A surface made of tyrosine rings, small nonpolar patches, acidic side chains and open loop backbone poses a mixed chemical problem: a binder has to cover the greasy parts without stranding the polar groups beside them. The target here is a replication protein from Pseudomonadota, possibly a single domain of it, and the binder is a 63-residue miniprotein.

Target sequence: MRDYAKVSPRFWLGETGRELRKAGAEAQVVAFYLMTSPHANMLGLYYLPVLYLAHETGLGLEGASKGLKRAVEAGFCSYDHDAEMVWVHEMAAWQVGETLKPGDNRCAGVRNEYASLPENAFLSAFYDRYKTDFHLDVEAE

Starting binder: VDAEVTPEEARLIAARPGRHRSTDPNGRPRRRRFSEATYAREYQYIIDNPDLRRDLLAQLRAR

Modelled complex:
């Protein structure tokens, strides 16, 4: 578990922050929880059953489900109900960096973390979003 | 070990959806199992949180 998580103050000022304000307080609590969750990884694509979210936020199952749905609609994240995986779309950029040089030691760490992910609907989308920034294809299939 | 967790409950917790294997038609394993470290961490989290554990077990038993 990480000792802390990085959250940019600009989160509140961008388009996603504005959309979350429109979506309501439950969506904002869920979004902030997802960025700081003890279950998160450096990629922001991680296993999080809705029951965990409900217990950790105190929203209850209905409130957590509604907040998560609204956060998805606001464009903050995506959720795979079958795999119980959440993808916070920009979290890898916030936690690792927006772009890494090909020789950056962190590229191997990112590739290893991605390779360890359980099956979920967002593997291809994550790869497409970050392939160039993190050089995910160096040990290409 | 939590003395309040039965062997059946421990098995239900351990068999959560994120642990399912899949194979393609040629028998080759698909990517995607939890690592043993991830499995152990998730299991311990559930054991340590009785209210969450009760709700989770209710969901798993309804399957």
């Amino acid at each position: 578990m990480r000792d802390y998580a990085k959250v940019s103050p600009r989160f509140w000022l961008g388009e996603t922050g504005r959309e979350l304000r429109k979506a309501g307080a439950e969506a904002q609590v869920v979004a902030f929880y997802l960025m700081t969750s003890p279950h998160a990884n450096m990629l922001g694509l991680y296993y999080l059953p809705v029951l965990y979210l409900a217990h950790e936020t105190g929203l209850g199952l209905e409130g957590a489900s509604k907040g998560l749905k609204r956060a998805v609609e606001a464009g903050f994240c995506s959720y795979d109900h079958d795999a119980e995986m959440v993808w916070v779309h920009e979290m890898a950029a916030w936690q690792v960096g927006e772009t890494l040089k090909p020789g950056d030691n962190r590229c191997a760490g990112v590739r290893n973390e991605y390779a360890s992910l359980p099956e979920n609907a967002f593997l291809s989308a994550f790869y497409d979003r970050y392939k160039t920034d993190f050089h995910l294809d160096v040990e290409a299939e | 070990v939590d003395a309040e967790v039965t062997p059946e409950e421990a098995r239900l917790i351990a068999a959560r959806p994120g642990r399912h294997r899949s194979t393609d038609p040629n028998g080759r394993p698909r990517r995607r199992r939890f690592s043993e470290a991830t499995y152990a961490r998730e299991y311990q989290y559930i054991i340590d949180n009785p209210d969450l554990r009760r709700d989770l077990l209710a969901q798993l038993r309804a399957r």

Every structure and outcome below comes from computation, and none is measured in an assay. Each candidate carries one or more swaps made on the baseline, meaning the best design so far. The first baseline is the starting binder, which cannot be placed on the target with confidence.

The first candidate combines R31F, Y45V and I46F. Once these swaps are in the sequence, predicted affinity is about unchanged. A charged loop residue becomes aromatic, while the binder's second helix loses a ring at one position and gains one at the next. Neither design has a reliable pose, so contacts cannot tell us whether the swaps are individually neutral or cancel out. None is kept.

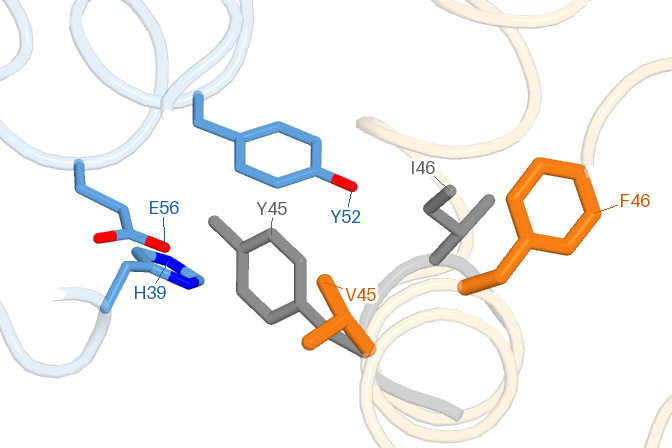
Y45V and I46F near target His39, Tyr52 and Glu56, with old side chains gray, new ones orange and target residues blue. Only one of the repeated predictions is pictured each time, with dashes for its possible hydrogen bonds; the text goes by what most predictions agree on, which may be fewer bonds.

When I46M, L52H and L56I are introduced, the modelled complex is weaker. The swaps at 46 and 56 reshape nonpolar side chains, while L52H puts a polar ring in the binder's third helix. The placement stays uncertain, leaving no contacts to explain the loss, and the starting binder remains the baseline.

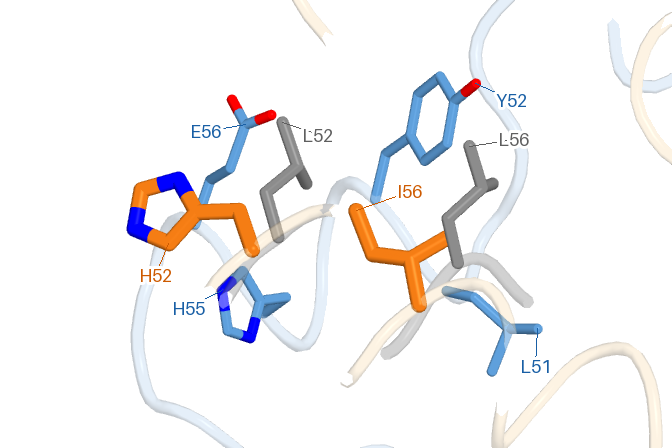
L52H and L56I beside target Leu51, Tyr52, His55 and Glu56, with the old binder laid onto the new pose.

As a variant of the baseline, the candidate with F34W, Q44R and Q59A is predicted to bind about equally well. It enlarges a loop aromatic, adds positive charge to the second helix and trims a side chain in the third. Together these changes still yield no dependable binding geometry, and they are dropped.

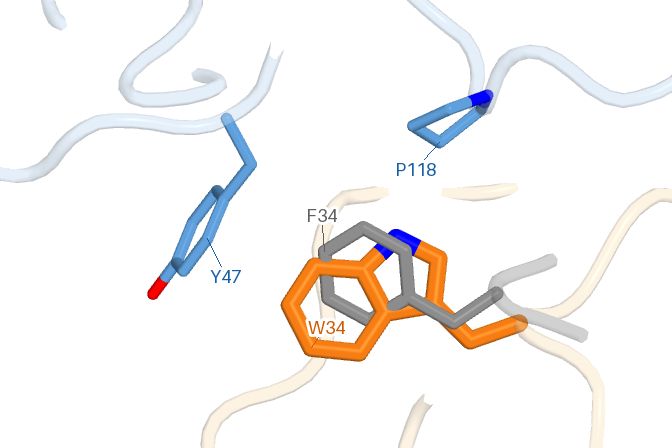
F34W with target Tyr47 and Pro118.

Against the target, R32F makes for an essentially unchanged binder in the prediction. The original loop arginine has no trustworthy placement for comparison, and the new phenylalanine only grazes target Leu117, Pro118 and Glu119. A ring that buries so little surface probably has little to offer. The binder keeps Arg32.

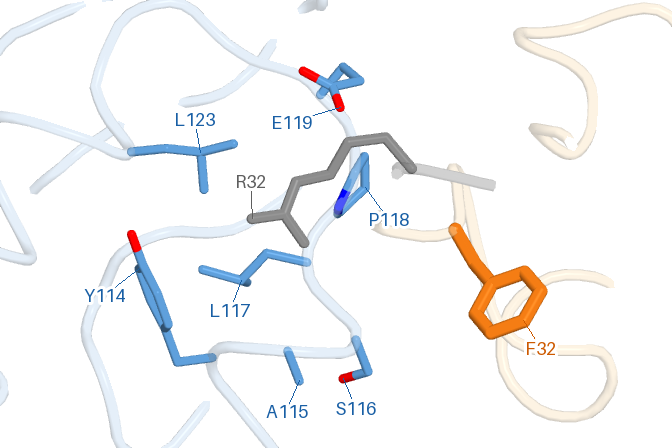
R32F alongside target residues Tyr114 through Glu119 and Leu123.

The variant with R31M, R32Y and L52W is expected to leave this binder less able to bind the target. It removes two positive charges from the loop and puts a bulky indole in the third helix. With no settled pose before or after, the cause remains open. The baseline stands.

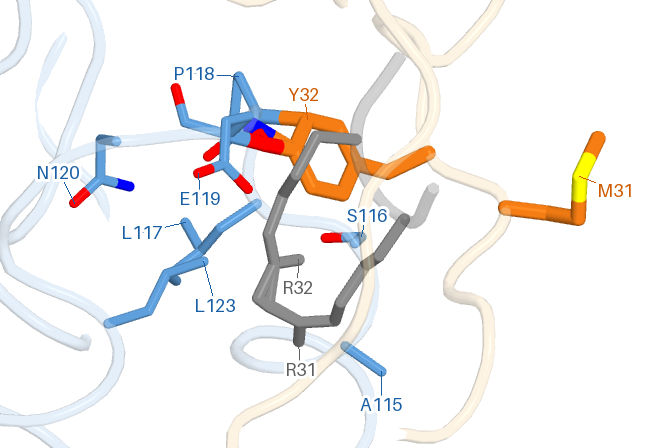
R32Y and R31M near target residues Ala115 through Asn120 and Leu123.

Once Q59R is in the sequence, computed affinity stays about where it is. A neutral amide near the end of the binder's third helix becomes a longer, positively charged side chain. The complex remains too uncertain to assign it a partner, and Gln59 stays in the binder.

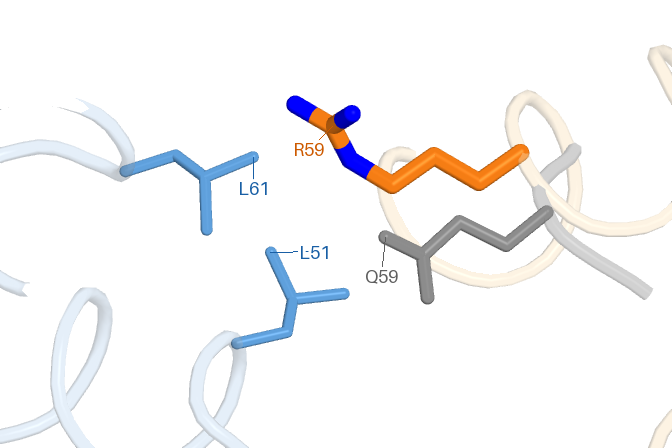
Q59R with target Leu51 and Leu61.

When R16Y is introduced, the predicted complex is tighter. The binder now takes a defined pose, in which Tyr16 on its first helix rests against target Pro49 and hydrogen-bonds to target Glu84. Tyrosine plausibly suits this spot because it offers a flat face to the proline and a hydroxyl to the carboxylate, with less flexibility than arginine. As the only swap, R16Y earns the credit, and this candidate becomes the baseline.

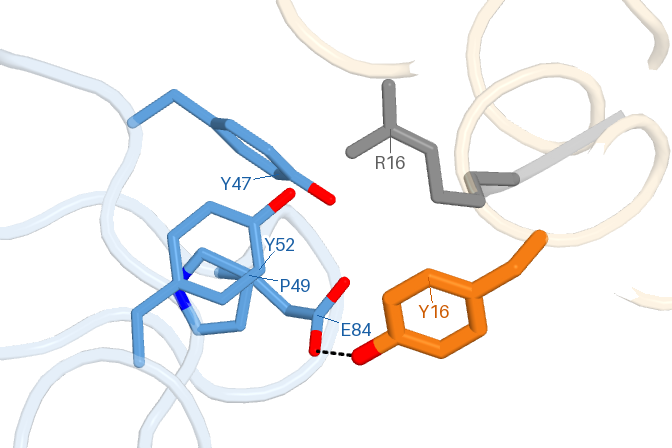
R16Y among target Tyr47, Pro49, Tyr52 and Glu84.

As a variant of this baseline, L52Y is a weaker binder in the model. Before the swap, binder Leu52 nestles against Leu51, Tyr52 and His55 on a target helix. Afterwards the pose is uncertain again. The larger, more rigid phenol may not fit where the branched leucine does, although no dependable structure shows a clash. The swap is discarded.

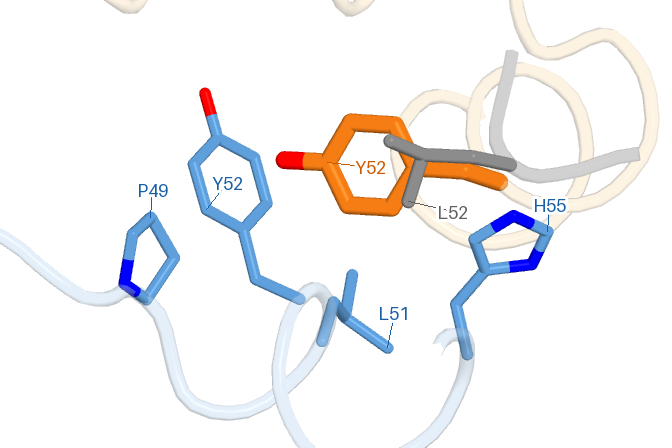
L52Y beside target Pro49, Leu51, Tyr52 and His55.

Against the target, R33G, E42H and D51R together make for a far better predicted binder. In the binder's loop, Arg33 has no lasting contact, whereas Gly33 forms a backbone-to-backbone hydrogen bond with target Ser116, perhaps helped by glycine's flexibility. On the second helix, His42 preserves the glutamate's packing against target Tyr47 and its hydrogen bond to target Tyr52, and also packs against that second tyrosine. Binder position 51 only brushes target His55 with either charge.

Elsewhere, binder Tyr16 settles against target Glu84 and binder Arg19 engages target Ala83, while binder His20, Pro25 and Arg30 give up contacts with target Glu84 or Asp82. A polar ring meeting two tyrosines is an attractive explanation for the gain, but no swap is isolated. All three enter the baseline.

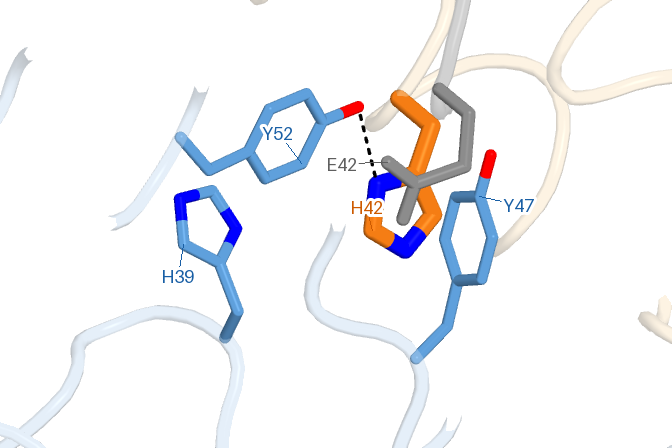
E42H with target His39, Tyr47 and Tyr52.

The variant with P17L, A40Q and N49T is expected to leave the binder better able to bind. On the first helix, Pro17 hardly reaches target Tyr47, while Leu17 packs against it. Leucine also restores the backbone NH that proline lacks, which may suit the helix. Binder position 40 has no steady partner either way, and Thr49 loses the hydrogen bond that Asn49 makes to target His55.

Binder Tyr16 trades its contact with target Pro49 for a hydrogen bond to target Tyr47, and binder Arg19 leaves target Ala83. The new leucine packing may contribute to the gain, but the result belongs to the set, which is carried forward whole.

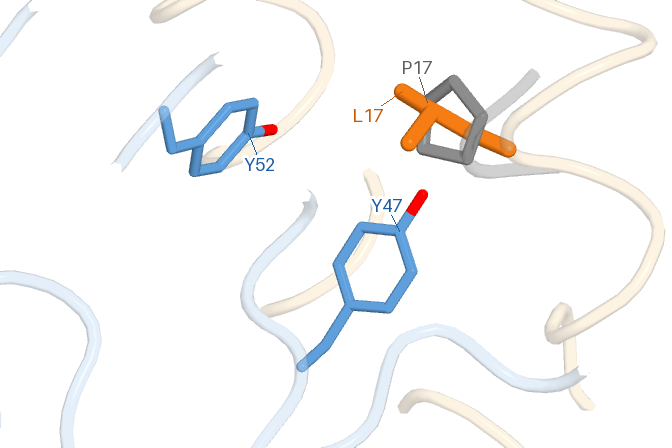
P17L near target Tyr47 and Tyr52.

Once G33R, H42Q and R51D are in the sequence, predicted affinity is far lower. Binder Gln42 still meets target Tyr47 and hydrogen-bonds to target Tyr52, but lacks histidine's packing against the latter. Binder Gly33, by now only skimming target Ser116 through Pro118, gives way to an arginine with no stable contact, and position 51 stays marginal. Binder His20 also exchanges its hold on target Ala83 and Pro118 for other hydrogen bonds, and binder Gln59 leaves target Leu51.

This is consistent with a ring at 42 offering more than a hydrogen bond alone, though the same three positions have again changed together. The baseline holds.

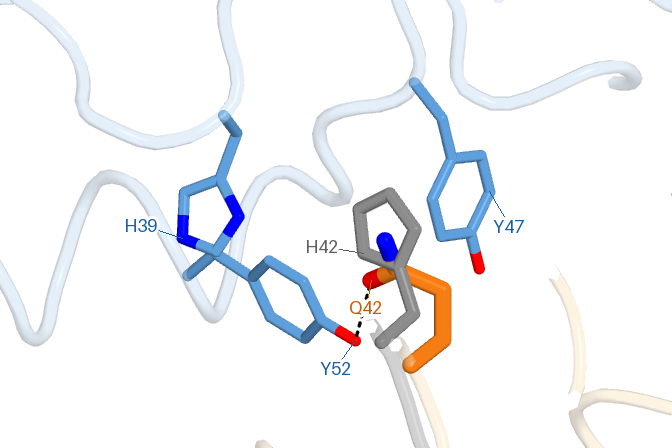
H42Q with target His39, Tyr47 and Tyr52.

When L52T is introduced, the computed complex is weaker. The binder's leucine spans target Leu51, Tyr52 and His55, but threonine reaches only the tyrosine. New contacts from binder Arg19 to target Tyr47 and from binder Tyr45 to target Glu56 do not make up the difference. Threonine seems too short and polar to cover this patch, so leucine stays.

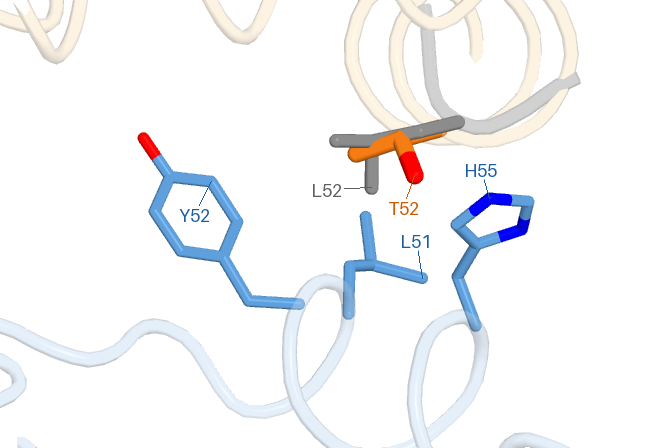
L52T beside target Leu51, Tyr52 and His55.

As a variant of the baseline, L52R is predicted to be a far weaker binder. The arginine stays against target His55 and gains a salt bridge to target Glu56, but abandons target Leu51 and Tyr52. Binder Gln59 also loses target Leu51, and binder Arg19 loses its hydrogen bond to the backbone of target Asp82, although some contacts form elsewhere. An ion pair apparently cannot repay the lost nonpolar packing. The swap is not kept.

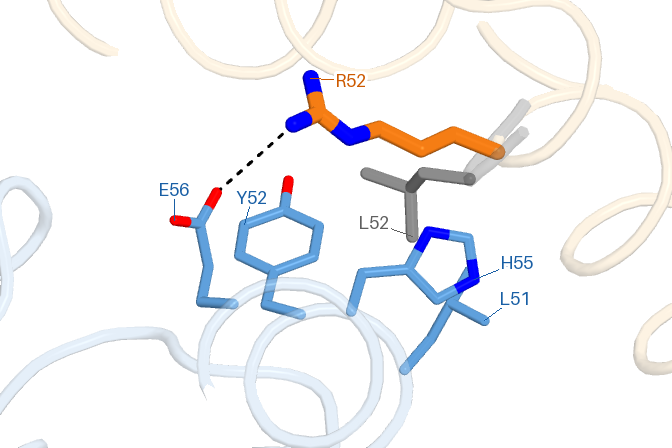
L52R with target Leu51, Tyr52, His55 and Glu56.

Against the target, L17Q, L52M and L56M make for a worse binder in the model. Binder Gln17 still lies against target Tyr47 and adds a hydrogen bond to it, and both methionines keep the partners of the leucines they replace. These direct contacts do not explain the decline. Nearby, binder Tyr16 and Arg19 lose hydrogen bonds to target Tyr47 and Asp82 respectively, while binder Gly33 regains its bond to target Ser116. The lost bonds or methionine's greater flexibility could be responsible. The baseline keeps its leucines.

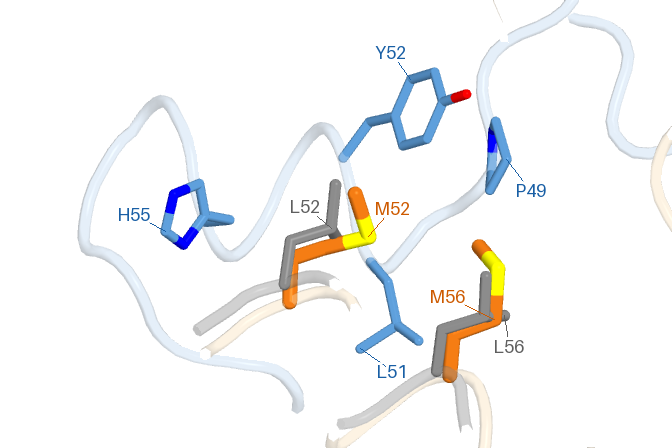
L52M and L56M near target Pro49, Leu51, Tyr52 and His55.

The variant with R31N, F34Y and L52A is expected to leave the binder much less able to bind. In the loop, Asn31 loses the arginine's glancing contacts with target Ala115 and Glu119. Binder Tyr34 keeps phenylalanine's packing against target Tyr47 and Pro118 and adds a hydrogen bond to the Tyr47 backbone. Binder Ala52 retains only target His55, and binder Asp55 slips off target Leu51. Uncovering the target helix fits the earlier results at position 52, but the loop swaps may share the blame. All are dropped.

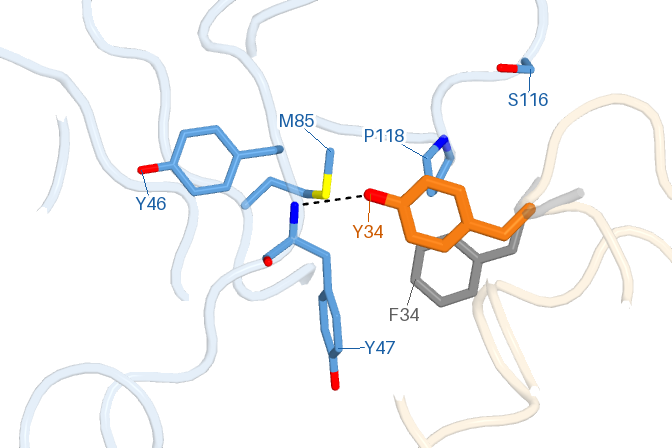
F34Y among target Tyr46, Tyr47, Met85, Ser116 and Pro118.

Once R31M, F34Y and L56E are in the sequence, modelled affinity is far lower. Binder Met31 just grazes target Ala115, its neighbour Arg32 loses packing against target Glu119, and binder Tyr34 again bonds to the backbone of target Tyr47. Binder Glu56 still touches target Leu51, but now brings a carboxylate to a nonpolar side chain, probably at a cost in hydration. F34Y appears in both this large loss and the previous one, so its hydroxyl cannot be assumed harmless. The baseline is retained.

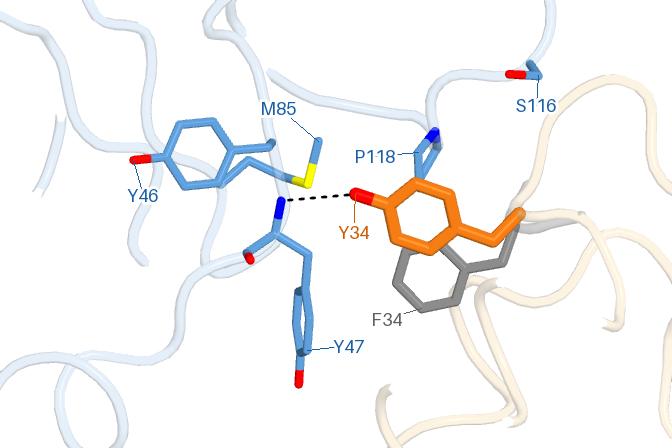
F34Y in this candidate, with target Tyr46, Tyr47, Met85, Ser116 and Pro118.

When Y16Q, R51M and D55H are introduced, the predicted complex is about as tight as before. Binder Gln16 keeps the hydrogen bond to target Glu84, though it loses tyrosine's packing there and the bond to target Tyr47. Binder Met51 gives up a faint contact with target His55. The new histidine at binder position 55 lies against target Leu51 as the aspartate does, while binder Leu52 loses that contact and binder Gly33 bonds to target Ser116 again. A neutral hydrogen-bond donor at 16 may suffice in this developed interface, unless the other swaps mask a loss. The baseline does not change.

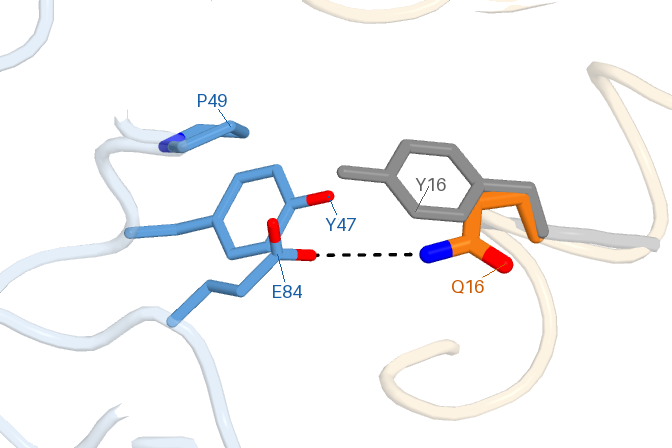
Y16Q near target Tyr47, Pro49 and Glu84.

The best design overall carries R16Y, P17L, R33G, A40Q, E42H, N49T and D51R. It is predicted to bind far better than the starting binder, and its interface is modelled with confidence.

Final binder: VDAEVTPEEARLIAAYLGRHRSTDPNGRPRRRGFSEATYQRHYQYIIDTPRLRRDLLAQLRAR

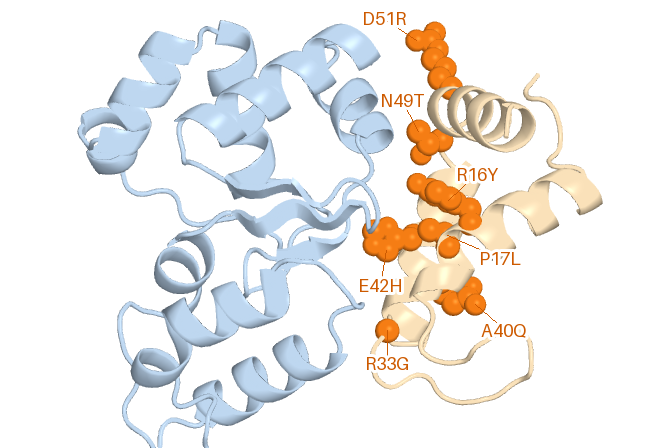
The whole final complex, with the target pale blue, the binder pale orange and side chains that differ from the start shown as orange spheres.

On the target helix bearing Leu51, Tyr52 and His55, the predictions favor close nonpolar cover, above all from leucine at binder position 52. Tyrosine, threonine and arginine each do worse there alone, and histidine, tryptophan, methionine and alanine appear only in losing combinations. Binder Ile46 adds cover on target Tyr52, and binder Asp55, Leu56 and Gln59 surround target Leu51. Binder Tyr45 packs against target His39 and Tyr52 while hydrogen-bonding to target Glu56.

Around target Tyr47, the favored design combines packing from binder Leu17, His20, Phe34 and His42, with His42 also packing against and hydrogen-bonding to target Tyr52. The evidence for Leu17, His42 and the loop's Gly33 comes from grouped swaps. The target loops take polar partners. Target Glu84 accepts a hydrogen bond from binder position 16, where tyrosine has the clearest support, and forms a salt bridge with binder Arg19. Binder Arg32 bonds to the backbone of target Tyr114, Ala115 and Leu117.

The predictions argue against shrinking, enlarging or charging binder Leu52, and more tentatively against an acid at 56, a hydroxyl on Phe34 or losing the ring at 42. They favor hydrogen bonds that accompany snug packing over polar contacts gained at its expense.